Interviewer: The target is the bacterial large ribosomal subunit protein uL22: METVSKAIIKYVRISPRKARLVADMVRGMEVFTAVQILRNTNKKGARIVEKAILSAAANARNKESNLDVDNLIISKIFVDVGPTKVWKRFRAGTMGRVFRFRRHHAHLSVFLSKT

The starting design is an antibody Fv, numbered sequentially along each chain: VH: QVQLVQSGAEVKKPGSSVKVSCKASGGSINNYGISWVRQAPGQGLEWMGWILPILDLENYAQKFQGRVIITADESSNTAYMELNSLKSEDTAVYYCAKMGPVVKFSDDDDDNDALDIWGQGTMVTVSS VL: DIVLTQTPLSLPVSLGDQASISCRSSQSVLDSDGDNSLHWYLQKPGQSPKLLIYKASNRYSGVPDRFSGSGSGTDFTLKISRVEAEDLGVYFCSQLDDDDEYTFGAGTKLELK

Modelled complex:
Amino acid sequence: METVSKAIIKYVRISPRKARLVADMVRGMEVFTAVQILRNTNKKGARIVEKAILSAAANARNKESNLDVDNLIISKIFVDVGPTKVWKRFRAGTMGRVFRFRRHHAHLSVFLSKT
Amino acid sequence: QVQLVQSGAEVKKPGSSVKVSCKASGGSINNYGISWVRQAPGQGLEWMGWILPILDLENYAQKFQGRVIITADESSNTAYMELNSLKSEDTAVYYCAKMGPVVKFSDDDDDNDALDIWGQGTMVTVSS
Amino acid sequence: DIVLTQTPLSLPVSLGDQASISCRSSQSVLDSDGDNSLHWYLQKPGQSPKLLIYKASNRYSGVPDRFSGSGSGTDFTLKISRVEAEDLGVYFCSQLDDDDEYTFGAGTKLELK
């Protein structure tokens, strides 16, 4: 398979385990099929995975304007734990949901390939 | 390259609200965050909040919590900042600015939180 | 909250001079990757701010090599090796703190003597 594009979504606010469950549902599928499944899946992670796939498909179209992105294959999809800011020992508390988001980062990676 | 074009200048009365638009081109607004920063005449830069549209996530400066609402519309590729209960000290130029990418397309893409692309600014004048 | 202190607040120069602007953070801006989350902007009169330096020392695209940034942790410096007329304006440092709020320094005005 020839990889055409990828997308990495940073700062995903969902547990890596829950994100991986959704990623596993769509690995190896065509983009069209995967998006249809995700749109009918009532899980927070499904929306994020759907948006990641659509971002990678848009990237593929930018690279090859005549490419039928709906027929591309989700050849790789995985979740990693990403880096976080160094904590400052004299600061008290957190005031924003992004503070928690950055502390428990997950990165979702999606690769699209031609058959 | 991403470009940000803001709505035009506004004159408002105290107690009213303003909604400034920030239309992006050259890329999907879902790929990055949008920060809003204001500058009162002769003053420095004051951060108001940001939005990460792909994650449905917002954060607001404590000073503006409860008065500011930042939204994004994917279909129009536009971010909005609404400031309520306007006072004369809210007279300022309001900027939208792109945060570094939330979506990376290469392992080598820079991962930073700098405000790299700024809109032209929107003057909001609050006078009685 | 993190405070960014810029010095000097005003820096009169002659064209061709070297200029040096300081930004000090009340807390370290070093992240777990070893990157300093501190950035420099120039705002020319009547214009939007423009990014010059990100992550303390990286020049943004299109920024002349006469601009350089240095420092780590809490103490940061922006240097201009030979000031040109187009470099005049107000310089701001910024960072994103642990509460995910941006903080700006008060600015340093680079102006002709």
């Amino acid at each position: 398979m020839e990889t055409v594009s990828k997308a990495i979504i940073k700062y995903v606010r969902i547990s890596p385990r829950k994100a991986r469950l959704v990623a596993d549902m769509v690995r190896g599928m065509e983009v069209f099929t995967a998006v249809q499944i995700l749109r009918n899946t009532n899980k927070k992670g499904a929306r994020i995975v759907e948006k990641a796939i659509l971002s990678a498909a848009a990237n593929a179209r930018n690279k090859e304007s005549n490419l039928d992105v709906d027929n591309l294959i989700i050849s790789k999809i995985f979740v990693d734990v990403g880096p976080t800011k160094v904590w400052k020992r004299f600061r008290a508390g957190t005031m924003g949901r992004v503070f928690r988001f950055r502390r428990h980062h997950a990165h979702l990676s999606v690769f699209l390939s031609k058959t | 390259q991403v470009q940000l074009v803001q709505s035009g200048a506004e004159v408002k009365k105290p107690g009213s609200s303003v909604k400034v638009s920030c239309k992006a081109s050259g890329g999907s607004i879902n790929n990055y965050g949008i920060s809003w920063v204001r500058q009162a005449p002769g003053q420095g830069l004051e951060w108001m909040g940001w939005i990460l549209p792909i994650l449905d996530l917002e954060n607001y400066a404590q000073k503006f919590q409860g008065r500011v609402i930042i939204t994004a519309d994917e279909s129009s590729n536009t971010a909005y900042m609404e400031l309520n209960s306007l006072k004369s000290e809210d007279t300022a130029v309001y900027y939208c600015a792109k945060m570094g990418p939330v979506v990376k397309f290469s392992d080598d893409d820079d991962d930073n939180d700098a405000l790299d692309i700024w809109g032209q600014g929107t003057m909001v004048t609050v006078s009685s | 909250d993190i405070v960014l202190t810029q010095t000097p607040l005003s820096l009169p120069v002659s064209l061709g001079d070297q200029a040096s602007i300081s930004c000090r953070s009340s807390q370290s801006v070093l992240d777990s990757d070893g990157d300093n989350s501190l950035h420099w902007y120039l705002q020319k009169p009547g214009q939007s701010p423009k990014l010059l330096i990100y992550k303390a020392s990286n020049r943004y695209s299109g920024v002349p090599d006469r601009f350089s940034g240095s420092g780590s942790g809490t103490d940061f410096t922006l240097k201009i090796s030979r000031v040109e007329a187009e470099d005049l304006g107000v310089y701001f440092c910024s960072q994103l703190d642990d509460d995910d709020e941006y903080t700006f320094g008060a600015g340093t005005k680079l102006e002709l003597k």

How does it sit?

Designer: All structures and binding outcomes here are computed, not measured. In CDR-H3, heavy Val102 and Lys104 pair backbone to backbone with Lys10 and Ile8 along a target strand, while heavy Phe105 lies against a neighbouring helix. CDR-H2 covers target Ile9, Tyr11 and Lys51, and the light chain meets the target loop from Pro83 to Lys85.

Interviewer: The first design is heavy V103I + light D33N + light D100E. Heavy Val103 rests on target Ile9, light Asp33 rests on target Pro83, and light Asp100 has no steady partner. Is predicted binding up, down, or flat?

Designer: Up, making this the current lead. Light Glu100 in CDR-L3 forms a salt bridge with target Arg13, plausibly thanks to its longer reach. Light Asn33 stays on target Pro83, and heavy Ile103 makes only glancing contacts. The pose also shifts, so no single mutation can take the credit.

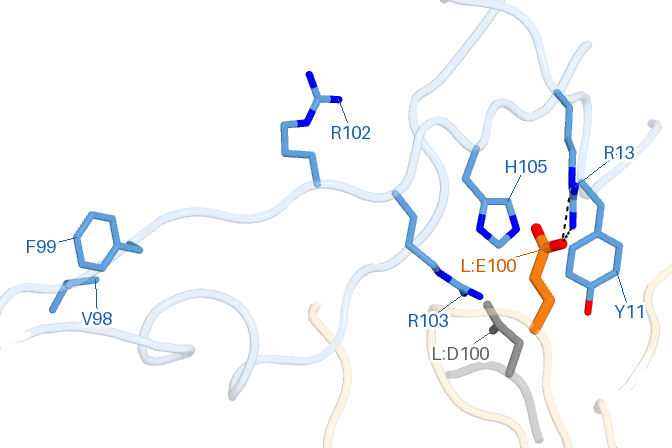
Light D100E, with the old side chain gray, the new one orange, and target residues including Tyr11 and Arg13 blue. Dashes in these pictures mark polar contacts in a single prediction; the description keeps to bonds found in a majority of the models.

Interviewer: Heavy Trp50 grazes target Arg13, and heavy Val102 pairs with the backbone of target Lys10. Can heavy W50Y + V102Y be regarded as beneficial?

Designer: No, it is predicted to be detrimental. No reliable pose emerges, so contacts cannot explain it. Tyrosine may crowd the strand pairing, but either mutation could be responsible.

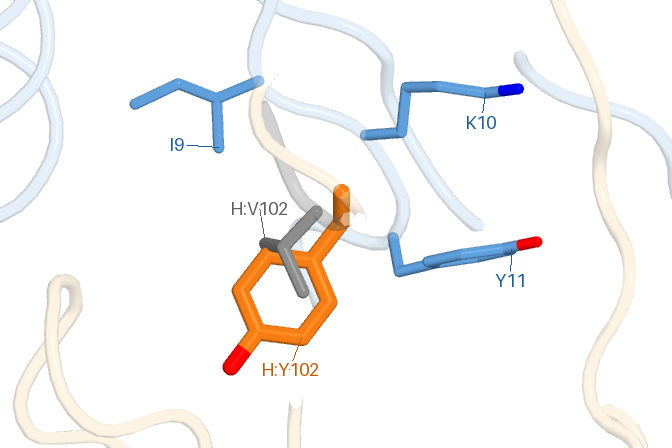
Heavy V102Y beside target Ile9, Lys10 and Tyr11.

Interviewer: Heavy Asp113 brushes target Tyr11, while light Ser28 lies against target Trp87 and hydrogen-bonds to it through its backbone. Up, down, or flat after heavy D113V + light S28V?

Designer: Sharply down in the prediction, with no dependable pose. Both loops trade a polar residue for a branched, greasy one, which might disturb their shapes.

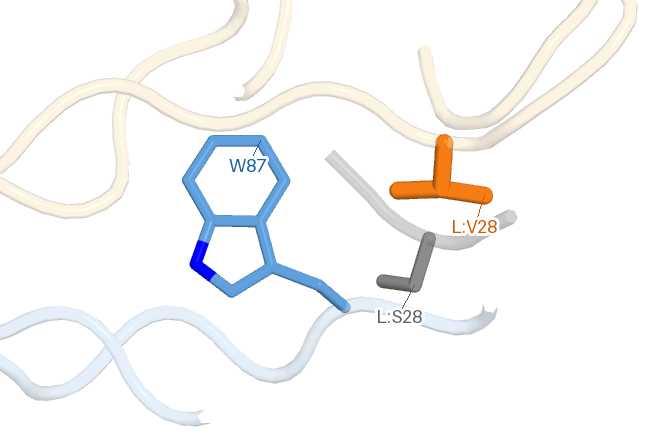
Light S28V beside target Trp87.

Interviewer: Light Asn33 sits on target Pro83, and light Asp99 skims target Lys88, Arg91 and Arg103. Would light N33S + D99E tighten or loosen the grip?

Designer: Neither, likely: predicted binding is about the same, and the current lead stays. Light Ser33 keeps the proline contact, and light Glu99 gains a salt bridge with target Arg89. That pairing may barely repay the cost of shedding water.

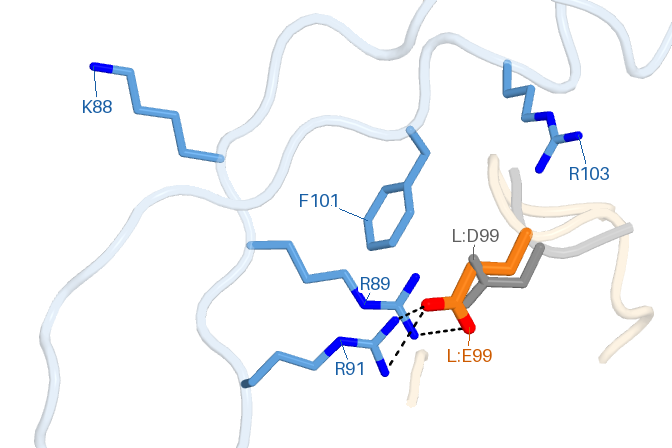
Light D99E near target Lys88, Arg89, Arg91 and Arg103.

Interviewer: Heavy Phe105 contacts target Ala7, Ser55 and Asn59, and the backbone of light Leu96 bonds to target Lys85. True or false: heavy F105W + light L96F would cost some binding.

Designer: False; it gains predicted binding and becomes the current lead. Heavy Trp105 extends along the helix to target Ala58 and Asn62, and hydrogen-bonds to target Ser55. Light Phe96 keeps the backbone bond and adds packing against target Tyr11. Both larger side chains plausibly cover unused surface, though their contributions cannot be separated.

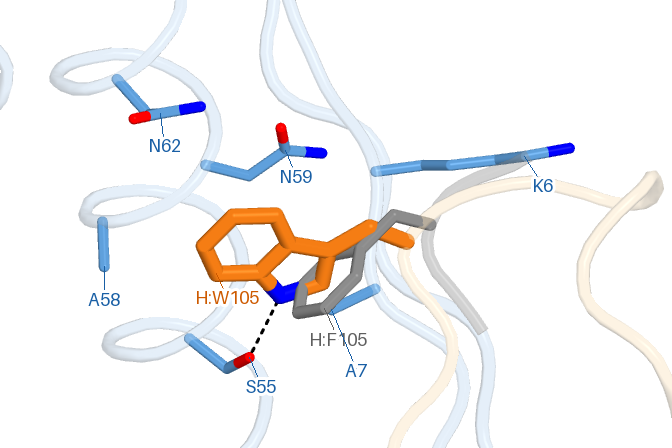
Heavy F105W with target Ala7, Ser55, Ala58, Asn59 and Asn62.

Interviewer: Heavy Ile103 lightly touches target Ile8, Ile9 and Ser55. Answer with up, down, or flat: how does the reversion heavy I103V affect binding?

Designer: Up, by the prediction, so valine returns to the current lead. It grazes the same residues, leaving the gain unexplained by contacts. Because this mutation stands alone, it suggests the first design improved despite its isoleucine.

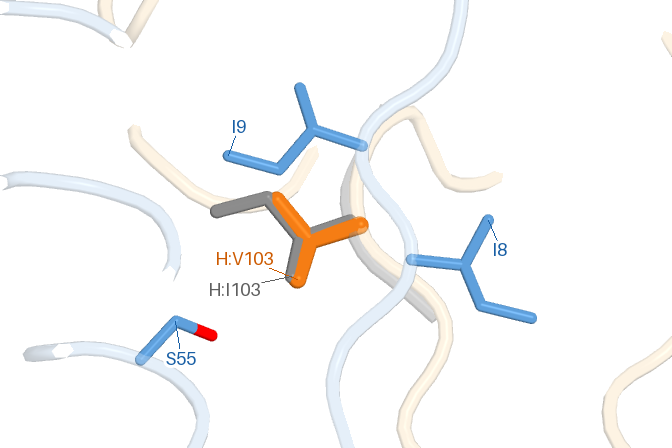
Heavy I103V near target Ile8, Ile9 and Ser55.

Interviewer: Heavy Asn31 in CDR-H1 has no lasting contact, and heavy Leu57 in CDR-H2 leans on target Arg13. Can heavy N31L + L57Q be regarded as beneficial?

Designer: Yes, it is modelled as beneficial, and both mutations carry forward. Heavy Gln57 keeps that packing and adds hydrogen bonds to the backbone of target Tyr11 and Arg13, which a leucine side chain cannot make. Heavy Leu31 finds no steady partner, so the glutamine is the likelier cause, though unproven.

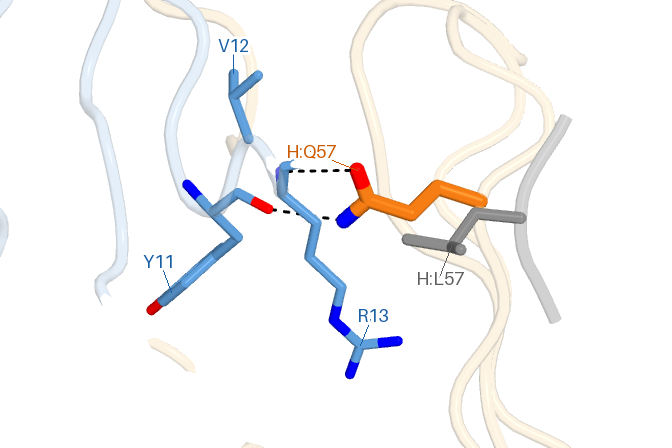
Heavy L57Q beside target Tyr11, Val12 and Arg13.

Interviewer: Heavy Lys104 pairs with the backbone of target Ile8, and light Leu30 makes no stable contact. Up, down, or flat after heavy K104L + light L30V?

Designer: Flat, as computed, so neither is kept. Heavy Leu104 preserves the backbone pairing, and light Val30 just reaches target Lys85 and Val86. Contacts gained and lost elsewhere may cancel out.

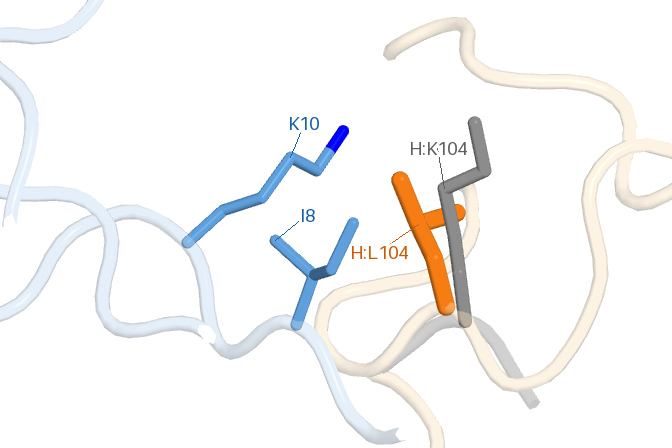
Heavy K104L beside target Ile8 and Lys10.

Interviewer: Heavy Lys104 therefore still pairs with target Ile8, while heavy Asn112 has no regular partner. Would heavy K104L + N112H tighten or loosen the grip?

Designer: Tighten it, in the model, and this becomes the current lead. Heavy Leu104 now packs against target Ile8 as well as pairing with it, and heavy His112 brushes target Lys10. Leucine suits that hydrophobic neighbour, but it brought no net gain in the previous design, so the accompanying mutation seems to matter.

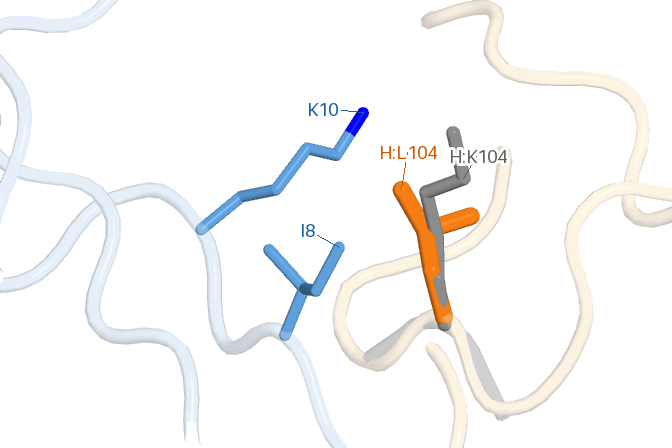
Heavy K104L with target Ile8 and Lys10.

Interviewer: Heavy Leu55 nestles against target Ile9 and Val12, and heavy Val103 skims the target strand and Ser55. True or false: heavy L55Y + V103M would cost binding.

Designer: True, much of the predicted binding is lost, and the pose becomes uncertain. Both positions lie near target Ile9, where there may be too little room for longer side chains.

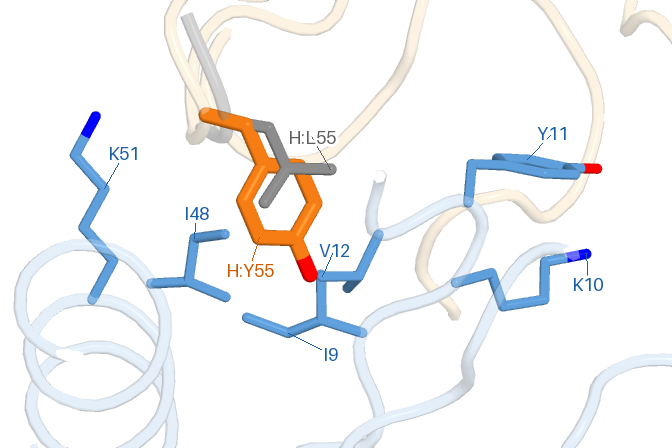
Heavy L55Y, overlaid on the earlier pose, near target Ile9, Val12, Ile48 and Lys51.

Interviewer: Heavy Leu104 pairs with and rests on target Ile8, and light Ser28 now grazes target Lys85. Does heavy L104F + light S28Q send binding up, down, or leave it flat?

Designer: Down, as predicted. Heavy Phe104 keeps the backbone pairing but packs against target Lys10 instead, and light Gln28 has no steady contact. Backbone bonds from heavy Pro101 to target Lys10 and light Ser32 to target Thr84 disappear, which may explain the decline.

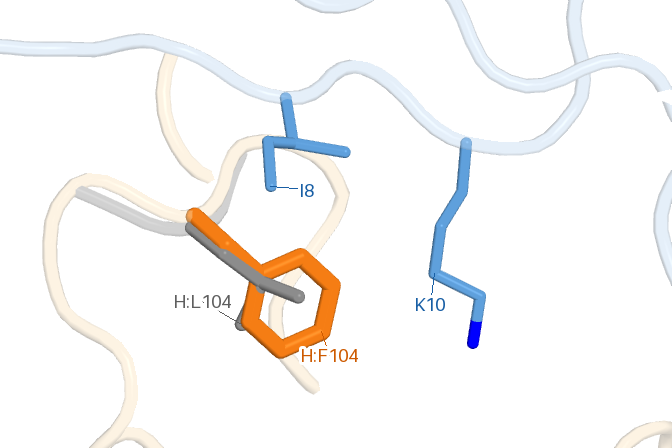
Heavy L104F beside target Ile8 and Lys10.

Interviewer: The backbone of heavy Pro101 bonds to target Lys10, and heavy Leu104 holds target Ile8. Can heavy P101W + L104V be regarded as beneficial?

Designer: No, it is computed to be strongly detrimental. Both backbone bonds survive, but heavy Val104 lacks the packing against target Ile8, and heavy Asp111 stops packing against target Lys10. Those changes seem small for such a drop; losing proline's rigidity may contribute.

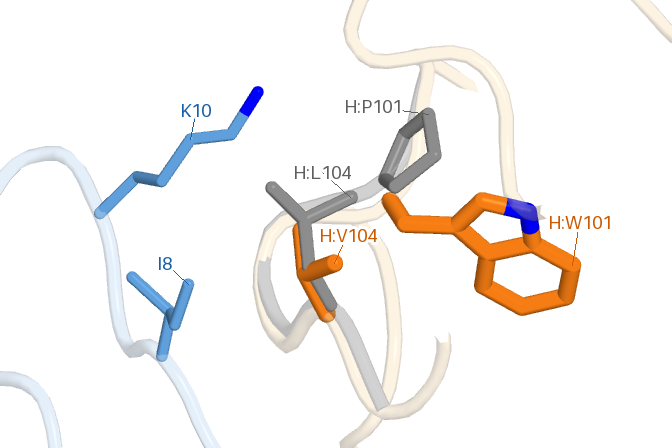
Heavy P101W + L104V with target Ile8 and Lys10.

Interviewer: Heavy Pro101 has that same bond to target Lys10, and light Ser28 its faint contact with target Lys85. Up, down, or flat after heavy P101I + light S28A?

Designer: Far down in the model, without a trustworthy pose. This fits the idea that proline shapes CDR-H3, although each design replacing it carries a second mutation.

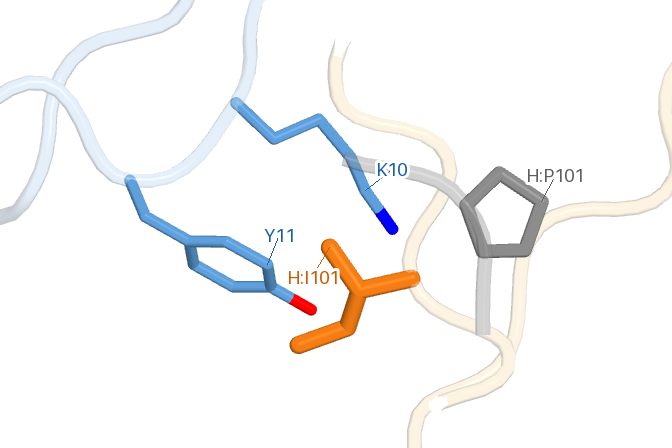
Heavy P101I, overlaid on the earlier pose, beside target Lys10 and Tyr11.

Interviewer: Heavy Leu55 covers target Ile9 and Val12, while light Leu30 just reaches target Lys85. Would heavy L55P + light L30E tighten or loosen the grip?

Designer: Loosen it, by the prediction. Heavy Pro55 merely grazes target Lys51, and light Glu30 skims target Thr84 and Lys85 without a salt bridge. Losing the heavy-chain leucine's hydrophobic packing is a plausible cause.

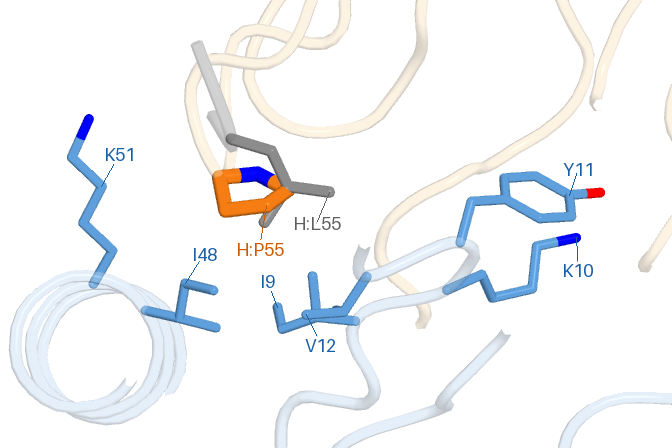
Heavy L55P near target Ile9, Val12 and Lys51.

Interviewer: Heavy Asn59 brushes target Arg13, and heavy Leu104 lies on target Ile8. True or false: heavy N59S + L104Y would cost binding.

Designer: True, predicted binding falls, despite a new hydrogen bond from heavy Ser59 to target Arg103. Like phenylalanine, heavy Tyr104 keeps the backbone pairing but moves onto target Lys10, and heavy Pro101 again loses its bond there. An aromatic ring here may unsettle the loop.

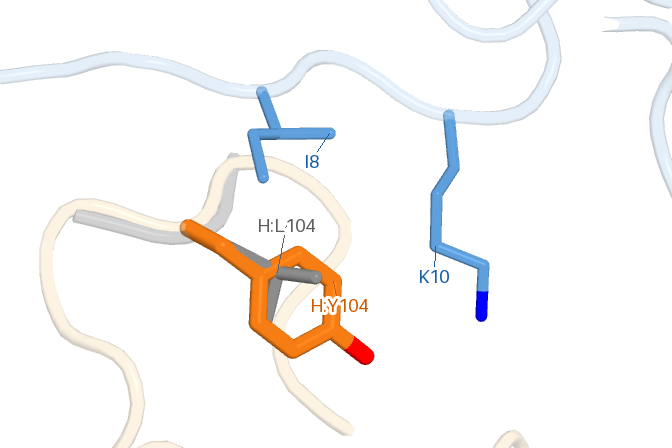
Heavy L104Y beside target Ile8 and Lys10.

Interviewer: Heavy Val103 skims target Ala7, Ile8, Ile9 and Ser55, next to heavy Leu104 on target Ile8. Up, down, or flat: how does heavy V103G + L104R affect binding?

Designer: Steeply down, as modelled. Neither new residue holds a contact, and heavy Pro101 and Val102 lose their backbone bonds to target Lys10. Glycine may make the segment too flexible, while arginine may be repelled by nearby target lysines.

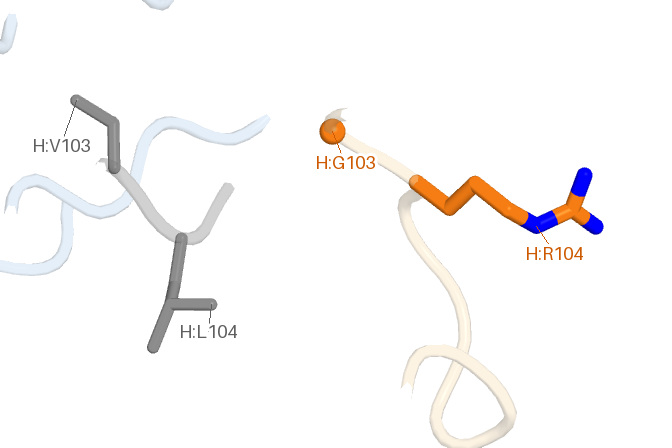
Heavy V103G + L104R, with the old binder overlaid on the new pose and no target residue close enough to draw.

Interviewer: Which design is best overall?

Designer: The lead established by heavy K104L + N112H, predicted to bind far better than the start, with a confidently modelled interface. It carries heavy N31L + L57Q + K104L + F105W + N112H and light D33N + L96F + D100E.

Its sequence is: VH: QVQLVQSGAEVKKPGSSVKVSCKASGGSINLYGISWVRQAPGQGLEWMGWILPILDQENYAQKFQGRVIITADESSNTAYMELNSLKSEDTAVYYCAKMGPVVLWSDDDDDHDALDIWGQGTMVTVSS VL: DIVLTQTPLSLPVSLGDQASISCRSSQSVLDSNGDNSLHWYLQKPGQSPKLLIYKASNRYSGVPDRFSGSGSGTDFTLKISRVEAEDLGVYFCSQFDDDEEYTFGAGTKLELK

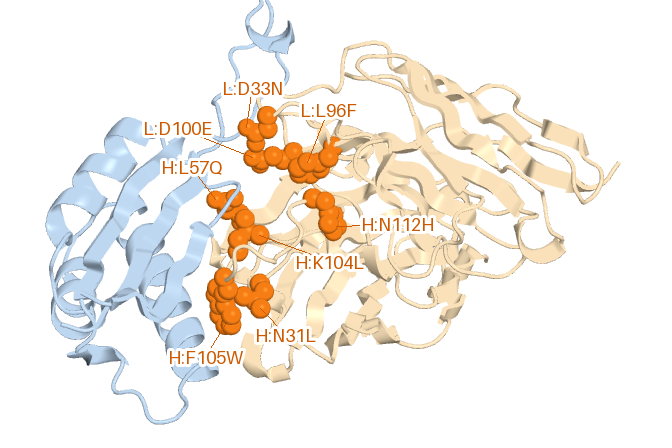
The whole final complex, with the target pale blue, the binder pale orange, and side chains that differ from the start as orange spheres.

Interviewer: What does this target want from a binder?

Designer: The predictions favor a CDR-H3 whose backbone pairs with target Ile8 and Lys10. Along it they favor heavy Pro101, compact valines at heavy 102 and 103, leucine at heavy 104 against target Ile8, and a broad tryptophan at heavy 105 against the helix. In CDR-H2, heavy Leu55 supplies hydrophobic packing and heavy Gln57 bonds to the target backbone. Light Phe96 covers target Tyr11, while CDR-L1 holds target Pro83 and Thr84. Acidic heavy Asp107, heavy Asp111, light Asp98 and light Glu100 meet target Lys6, Lys10, Lys85 and Arg13, respectively, though an extra salt bridge need not help.

The predictions disfavor replacing heavy Pro101 or Leu55, putting aromatics at heavy 102 or 104, and making heavy 103 larger or more flexible. Only valine over isoleucine at heavy 103 rests on an isolated mutation; the other preferences are inferred from combinations.